# A nanobody on the sheet face of a PaaI family thioesterase

The surface covered by this nanobody was an exposed stretch of β-sheet, together with neighbouring loops and the N-terminal segment, on a PaaI family thioesterase from a Syntrophomonadaceae bacterium. Charged side chains lay there among hydrophobic ones. All structures and binding outcomes described here came from a model, and none was measured.

Target sequence: MSEIENRGLEEELFNVLVEHNLQAPFYNMLGLKPTGLGKGWARYSLTLNRQHCNAQGIPHGGVIATMADTAMGNALGTMGIRPLTAELTLHLINSPQVGAQVVVEAEVVSTGSRLGFTKAIVTCEGRIVATAQGCFVNAGPVGP

Starting nanobody: EVQLVESGGGLVQAGGSLRLSCVASGITYPLLDMAWYRQPPGNERDWVATISLLAPIYADSVKGRFTVSRDNAKNTLYLQMNSLEPEDTATYYCWDWHRKIWGQGTLVTVSS

Modelled complex:
């Protein structure tokens, strides 16, 4: 089990979010790992391999999009909000290499009773791979 | 070999200020996700502050008093500590999350 840094969340909420992430089938299928959670913030990593590539061996943009969506949604999760993706905008800037560790960081920009707004940055060894923003429906409180 | 070296610790009276530095050497790409931790005497390391490509975040106990910053032209991470309290007494460590390395620590002692 990977060690996940807690950057200031109450322990009960942190444990709930960690449990949800460790049990997520899609994250496990991709090898997408949470590495840090804080109030309105989340960080995930993924080491690219050939299973993430298209037929020409190029990392699929959809993997990067999944990283951004996951981190932005879980940043809202750290605010106690259960998120449902309504809109995801991704700008792919530089392609990472197979074998590289890709990292996404997301933060909550604003929340209301109905919607949450987020942004994310995806990097690989200091190079910007992508930028993203998201709008999520606030589907109620995070729960067990 | 990559190394992180903290400096700037020392003895300071309550209400005072210190600025800690963490200089990285041997790195092949800039400082990215960096954090300060502290270890009070006889206790485990506690997270203090993080600076990454997004807005810095702080532990509740230091918000408004501490400011983390980074100067990649100098490969240096800073922690400005104001309004110090005796409870801030600890050895302070910098942490490079991407490279998975700790610095050696610098001792801060806050006296009344």
């Amino acid at each position: 089990m990977s060690e996940i840094e807690n950057r200031g969340l109450e322990e009960e909420l942190f444990n709930v979010l960690v449990e949800h992430n460790l049990q997520a089938p899609f994250y496990n299928m991709l090898g997408l790992k949470p590495t840090g959670l804080g109030k309105g913030w989340a960080r995930y990593s993924l080491t690219l391999n050939r299973q993430h590539c298209n037929a020409q061996g190029i990392p699929h943009g959809g993997v990067i999009a999944t990283m951004a969506d996951t981190a932005m949604g879980n940043a809202l999760g750290t605010m106690g909000i259960r998120p449902l993706t309504a809109e995801l905008t991704l700008h792919l800037i530089n392609s990472p290499q197979v074998g590289a560790q890709v990292v996404v960081e997301a933060e909550v920009v604003s929340t209301g009773s109905r919607l949450g707004f987020t942004k994310a940055i995806v990097t690989c060894e200091g190079r910007i791979v992508a930028t993203a923003q998201g709008c999520f429906v606030n589907a109620g409180p995070v729960g067990p | 070999e990559v190394q992180l070296v903290e400096s700037g610790g020392g003895l300071v009276q309550a209400g005072g200020s210190l600025r800690l530095s963490c200089v990285a050497s041997g790195i092949t790409y800039p400082l990215l996700d960096m954090a300060w931790y502290r270890q009070p005497p006889g206790n485990e390391r506690d997270w203090v502050a993080t600076i990454s490509l997004l807005a810095p975040i702080y532990a509740d106990s230091v918000k408004g008093r501490f400011t983390v910053s980074r100067d990649n032209a100098k490969n240096t991470l800073y922690l400005q500590m104001n309004s110090l309290e005796p409870e801030d007494t600890a050895t302070y460590y910098c942490w490079d999350w991407h490279r998975k390395i700790w610095g050696q620590g610098t001792l801060v002692t806050v006296s009344s």

Residues are numbered sequentially along each chain, not by an antibody scheme, and substitutions always refer to the binder. At the start, CDR1 reached target Arg43, Glu125 and Gly126. CDR2 lay across the target strand from Glu105 to Glu107 and touched Ile121, Trp41 and Arg7. CDR3 covered target Thr35, Arg43 and Val103, and helped the framework hold the N-terminal segment. Each variant was built on the working design, the best one up to that point, and compared with it.

## The binder's CDR2 and CDR3 contacts

L53V was predicted to make the binder less potent than the starting design. Binder Leu53 had packed against target Ile121, and with valine the model could not place the nanobody reliably. Valine is shorter and branches nearer the backbone, so it may have fallen short of that hydrophobic partner.

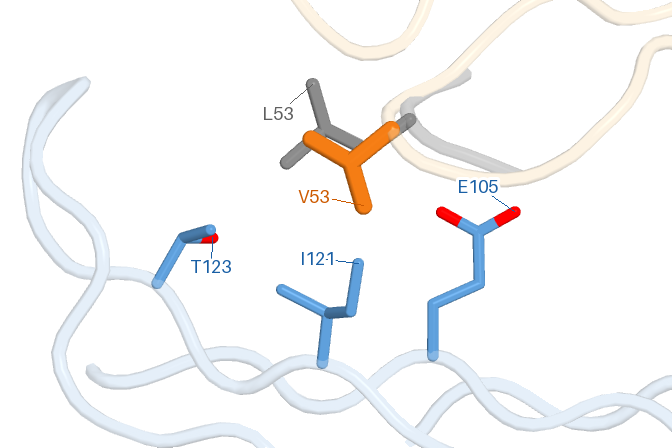
L53V near target Glu105, Ile121 and Thr123, with the old side chain gray, the new one orange and target residues blue. These views use one predicted model apiece and draw its polar contacts as dashes; the text follows the consensus of the predictions, so the two can differ.

A55K/I57H/W97F/H98D impaired predicted binding and left the complex uncertain. Binder Ala55 had only grazed target Glu107, but Ile57 had rested on Arg7 and Trp41, Trp97 on Thr35, Arg43 and Val103, and His98 on Val103. A smaller ring and a new carboxylate might both have covered that valine poorly, though no single substitution could be blamed.

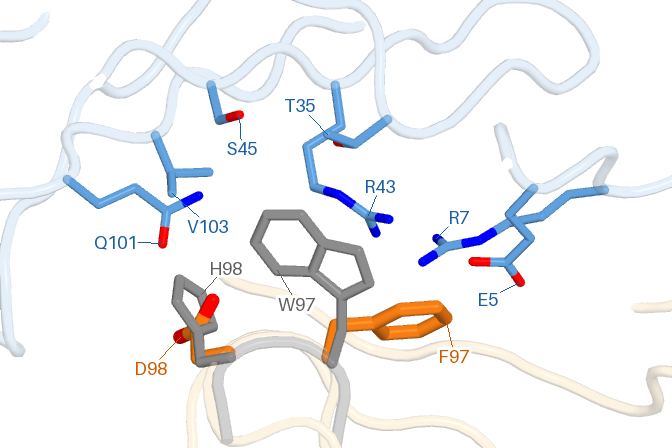
W97F and H98D with target Thr35, Arg43, Gln101 and Val103.

In simulations of the complex, the L53K variant was predicted to bind less favorably than the working design, and no dependable binding mode emerged. Lysine had the length that valine lacked, but offered target Ile121 a flexible, charged chain. Together the two variants suggested that this position needed both reach and hydrophobic bulk.

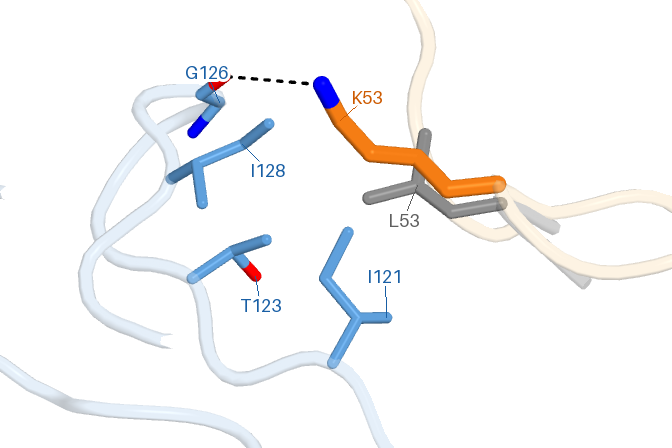
L53K beside target Ile121, Thr123, Gly126 and Ile128.

Y29F/D33S/W97Y/H98Y was expected to lower potency, and its placement was unresolved. Binder Tyr29 had lain against target Glu125, Asp33 had formed a salt bridge with Arg43, and the two CDR3 residues had shared Val103. Removing the charge and shrinking the tryptophan disturbed both partners of Arg43 at once, a plausible but untested cause.

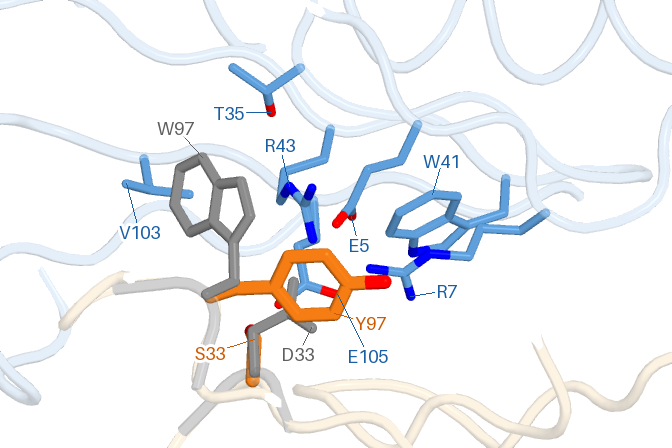
W97Y and D33S laid onto the earlier design's pose, near target Thr35, Arg43, Val103 and Glu105.

## The CDR2 tip and the target strands beneath it

L54M improved predicted binding and became the working design. Binder Leu54 had packed on target Glu105, Ala106, Glu107 and Ile121. Methionine kept these contacts and extended to Trp41, Lys119 and Ala120. Its slim, flexible chain probably settled well among the nonpolar portions of these residues, several of which are charged only at their tips.

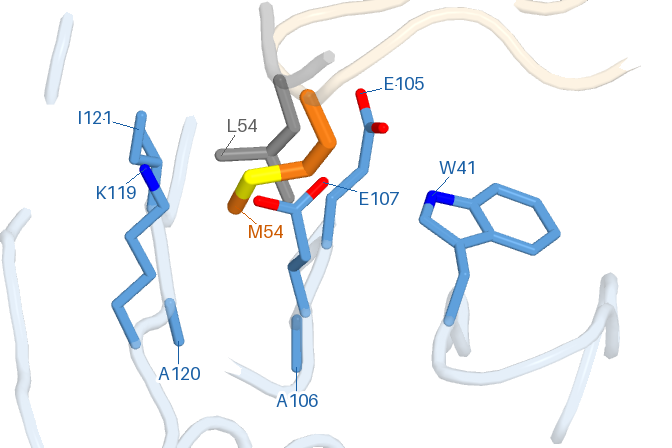
L54M among target Trp41, Glu105, Glu107, Lys119 and Ile121.

The S52M/L53I/H98N variant was computed to bind far less favorably than the working design and had no trustworthy orientation. Methionine could not reproduce the hydrogen bond from binder Ser52 to target Glu105. Isoleucine changed the shape presented to Ile121, and asparagine removed the ring beside Val103. Any of these could have contributed.

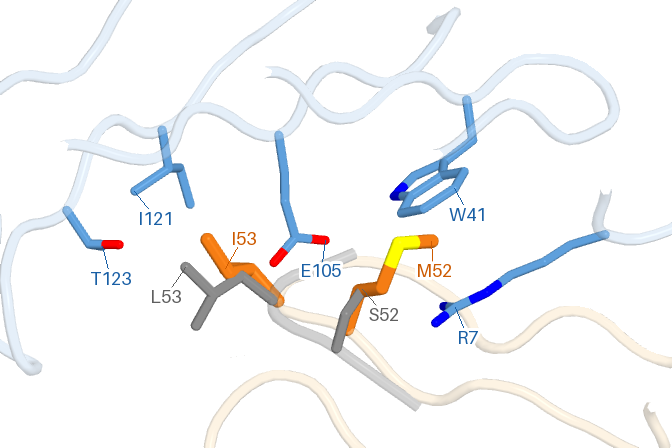
S52M and L53I laid onto the earlier design's pose, with target Trp41, Glu105, Ile121 and Thr123.

Y29F/M54L/I57H/W97Y was predicted to leave the binder less potent, although the complex remained defined. Binder Phe29 touched target Gly126 as well as Glu125, and Tyr97 kept the tryptophan's packing partners while adding a hydrogen bond to Thr35. Leu54 gave up target Trp41 and Ala120, and His57 lay on Trp41 where isoleucine had been touching Arg7. Undoing the methionine's gain may have accounted for part of the decline.

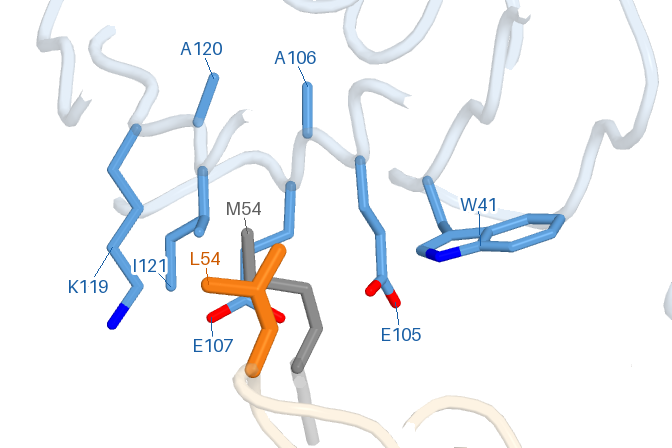
M54L with target Trp41, Glu105, Glu107, Lys119, Ala120 and Ile121.

T50N/M54K/A55E/I57L sharply impaired computed binding, leaving no credible arrangement to inspect. Binder Thr50 had hydrogen-bonded to target Arg7, which Ile57 also touched, and the backbone of Ala55 had bonded to Glu107. The variant put a positive charge near target Lys119 and a negative one near Glu107, so repulsion was a reasonable suspect.

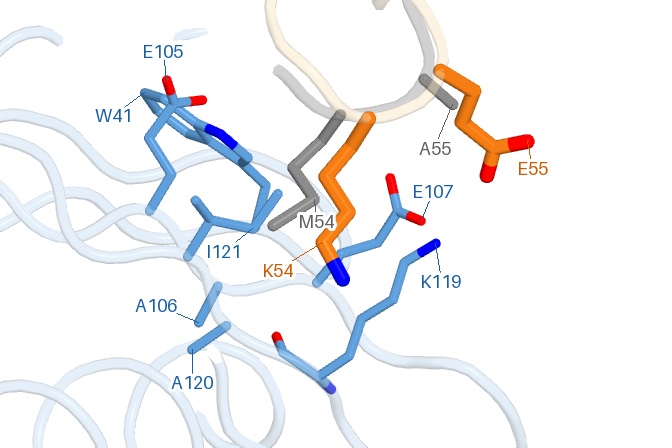
M54K and A55E laid onto the earlier design's pose, near target Glu105, Glu107, Lys119 and Ile121.

## The flanks of the target's sheet

In simulations, the Y29F/A55K/I57K/H98Y variant was predicted to bind far more favorably, and it replaced the working design. Binder Lys57 left target Arg7, packed on Trp41 and formed a salt bridge with Glu107. Lys55 packed against the same glutamate, in place of alanine's backbone hydrogen bond. Tyr98 stayed on target Val103 and added a hydrogen bond to Thr123, while Phe29 only brushed Glu125.

Positive charge near an acidic patch made chemical sense, but the credit belonged to the whole set. Three of these substitutions had already appeared in variants that fared worse, which showed how little a combined result said about each member.

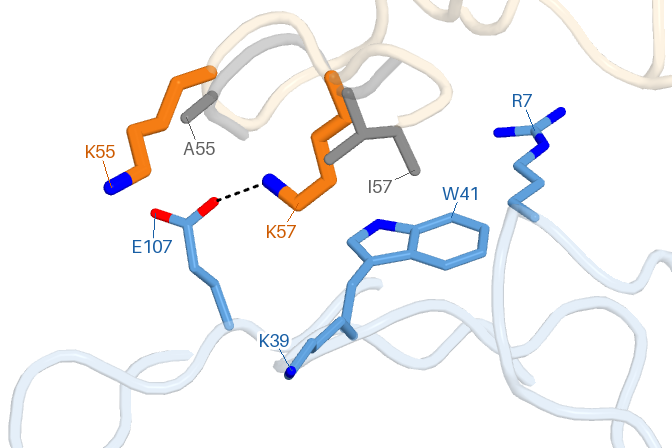
I57K and A55K beside target Arg7, Lys39, Trp41 and Glu107.

F29Y/L32H/W97Y/Y98N was expected to make the binder much less potent, and the model no longer settled on a complex. Binder Phe29 had contributed little contact, but Leu32 had packed on target Gly126 and Trp97 had spanned Thr35, Arg43 and Val103. Asparagine was probably too short to reach both Val103 and Thr123 as Tyr98 had. The individual costs could not be separated.

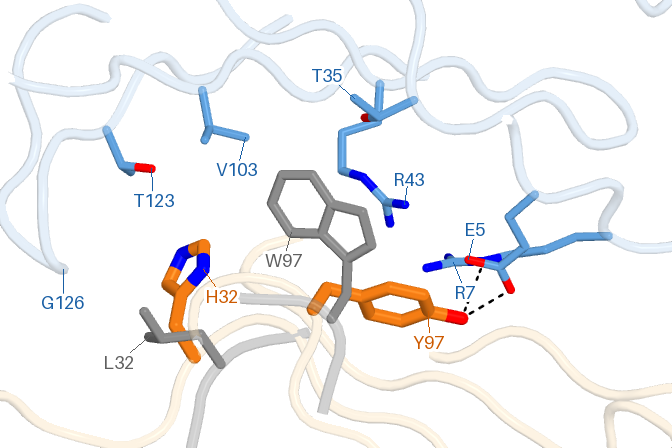
W97Y and L32H with target Thr35, Arg43, Val103, Thr123 and Gly126.

## CDR2 against target Trp41 and Ile121

M54Y greatly impaired predicted binding, with the nanobody's position left in doubt. Binder Met54 had been lying between target Trp41 and Ile121, over the strand from Glu105 to Glu107. A rigid ring with a polar hydroxyl presumably could not follow that surface as methionine did.

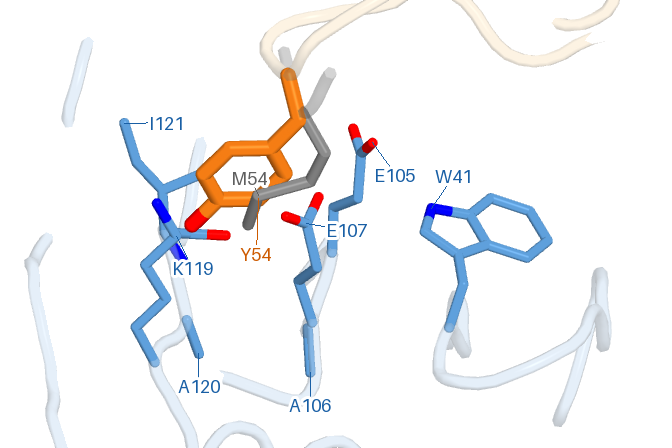
M54Y among target Trp41, Glu105, Glu107, Lys119 and Ile121.

The M54R variant was modelled as binding far less favorably than the working design and also lacked a reliable placement. Target Glu105 and Glu107 might have seemed natural partners for arginine, but the methionine had been making packing contacts there, with Lys119 close by. The site appeared to favor nonpolar contact over an added charge.

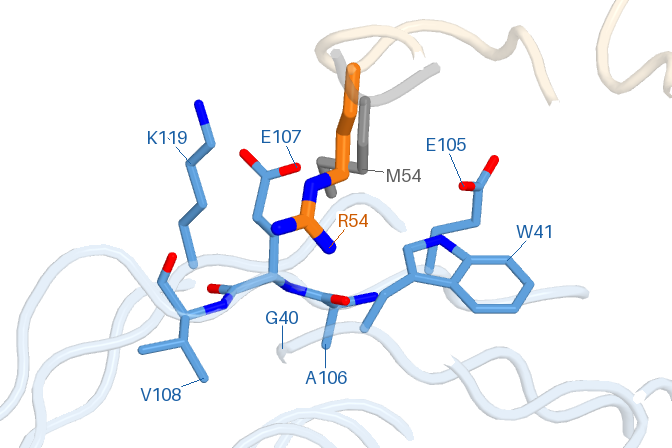
M54R laid onto the earlier design's pose, near target Trp41, Glu105, Glu107 and Lys119.

S52T/M54L/K57L was predicted to render the binder more potent and was carried forward. Binder Thr52 kept the hydrogen bond to target Glu105 and added packing on Trp41. Leu54 lost Trp41 and Ala120, while Leu57 gave up the Glu107 salt bridge and packed on both Arg7 and Trp41.

Elsewhere, binder Tyr37 switched its hydrogen bond from target Glu5 to Arg7, and that arginine lost a salt bridge with Asp33 and its packing against Thr50. Binder Leu32 gained contact with target Glu125, and Leu53 with Thr123. Threonine and Leu57 may have covered Trp41 well enough to make methionine unnecessary, though none of the substitutions was isolated.

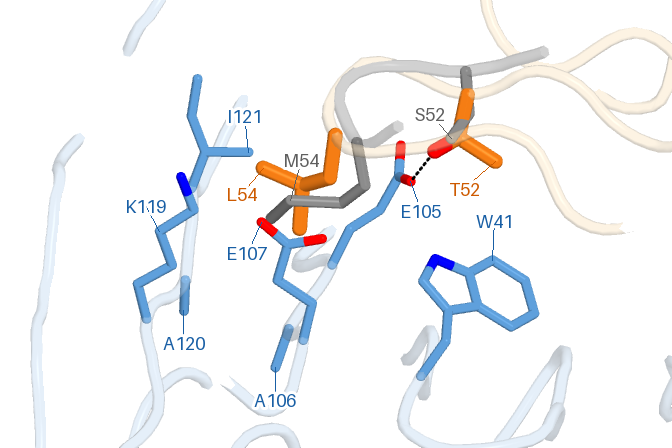
M54L and S52T with target Trp41, Glu105, Ala106, Glu107 and Ile121.

## Target Arg43, Val103 and the adjoining strands

D33I/T50V/Y98K severely impaired computed binding and yielded no convincing complex. Isoleucine removed the binder's salt bridge to target Arg43, valine removed the hydroxyl that bonded to Arg7, and lysine replaced a ring on Val103. Leaving two arginines without these polar partners was a likely cost, though the lysine could also have mattered.

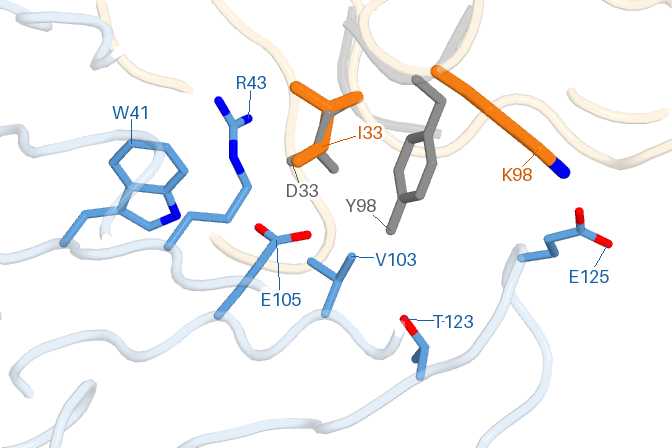
D33I and Y98K laid onto the earlier design's pose, with target Arg43, Val103, Glu105 and Glu125.

In simulations, the Y98M variant was predicted to bind more favorably, and it became the working design. Binder Tyr98 had packed on target Val103, whereas methionine only skimmed Val103 and Gln101. Binder Thr52 also lost its hydrogen bond to target Glu105. The contacts did not explain the gain.

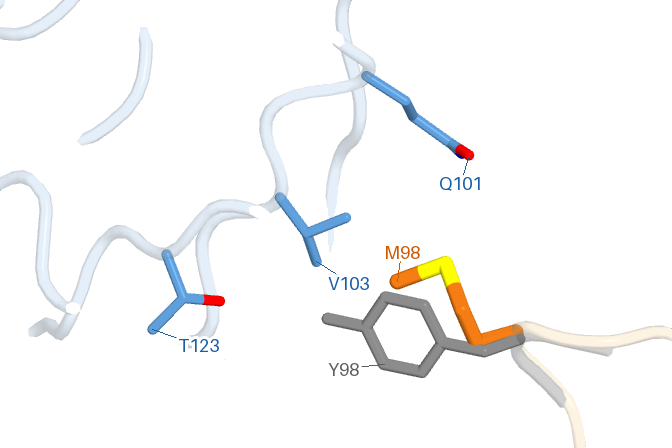
Y98M near target Gln101, Val103 and Thr123.

L54F was expected to reduce potency relative to the working design. Phenylalanine retained leucine's partners and added target Lys119 and Ala120, as methionine once had. However, binder Lys55 exchanged its hydrogen bond to the backbone of target Lys39 for one from its own backbone to Glu107, and binder Leu32 lost Glu125. The ring may have made room for itself by shifting its neighbours, so wider contact did not mean a better fit.

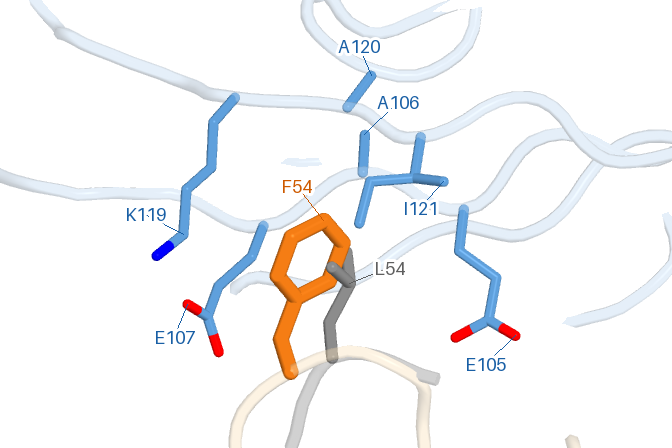
L54F among target Glu105, Glu107, Lys119, Ala120 and Ile121.

D33K strongly impaired predicted binding, and the model could not position the variant with confidence. Binder Asp33 had paired with target Arg43 while sitting close to the like-charged Glu105. Reversing the charge might have eased that repulsion, but it set a positive group against the arginine. The salt bridge seemed the more important interaction, consistent with the earlier serine and isoleucine variants.

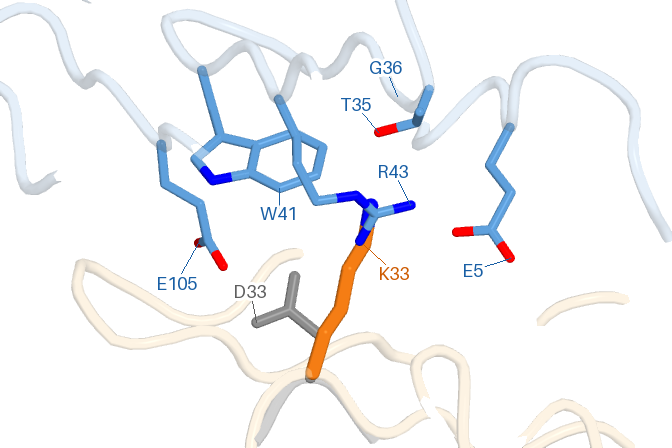
D33K laid onto the earlier design's pose, near target Trp41, Arg43 and Glu105.

## What this surface wants from a binder

The best design overall was the Y98M variant, which differed from the start by Y29F/S52T/A55K/I57L/H98M. It was predicted to bind far better than the starting nanobody, with a confidently modelled interface.

Final nanobody: EVQLVESGGGLVQAGGSLRLSCVASGITFPLLDMAWYRQPPGNERDWVATITLLKPLYADSVKGRFTVSRDNAKNTLYLQMNSLEPEDTATYYCWDWMRKIWGQGTLVTVSS

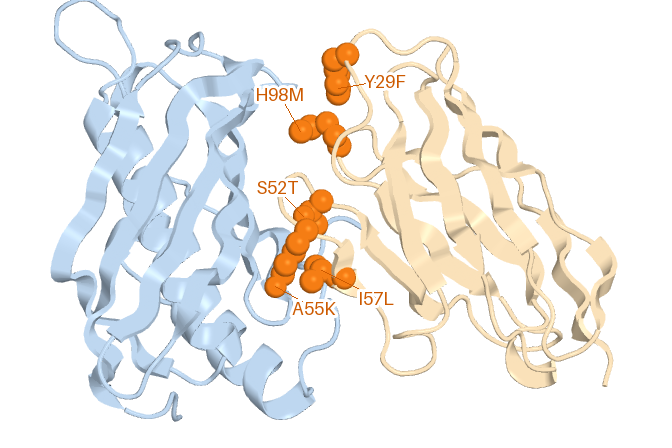
The whole final complex, with the target pale blue, the binder pale orange and side chains that differ from the start shown as orange spheres.

The predictions favored a hydrophobic CDR2 tip over target Ile121 and the Glu105 to Glu107 strand, with leucine at binder position 53 and leucine or methionine at 54. Beside it, binder Thr52 and Leu57 covered target Trp41, and Lys55 bonded to the backbone of Lys39, although these three were only ever introduced in combinations.

The target's arginines were best served by polar partners: binder Asp33 for Arg43, and the hydroxyls of Tyr37 and Thr50 for Arg7. Binder Trp97 supplied a broad ring over target Thr35, Arg43 and Val103, and every variant that replaced it fared worse, though always with other changes present. Methionine was preferred to tyrosine at binder position 98 despite making little contact.

The predictions argued against shortening or charging binder Leu53, putting an aromatic or positively charged side chain at 54, and reversing the charge at 33. Overall they favored close aliphatic packing on the sheet, with the acidic partner for target Arg43 kept in place.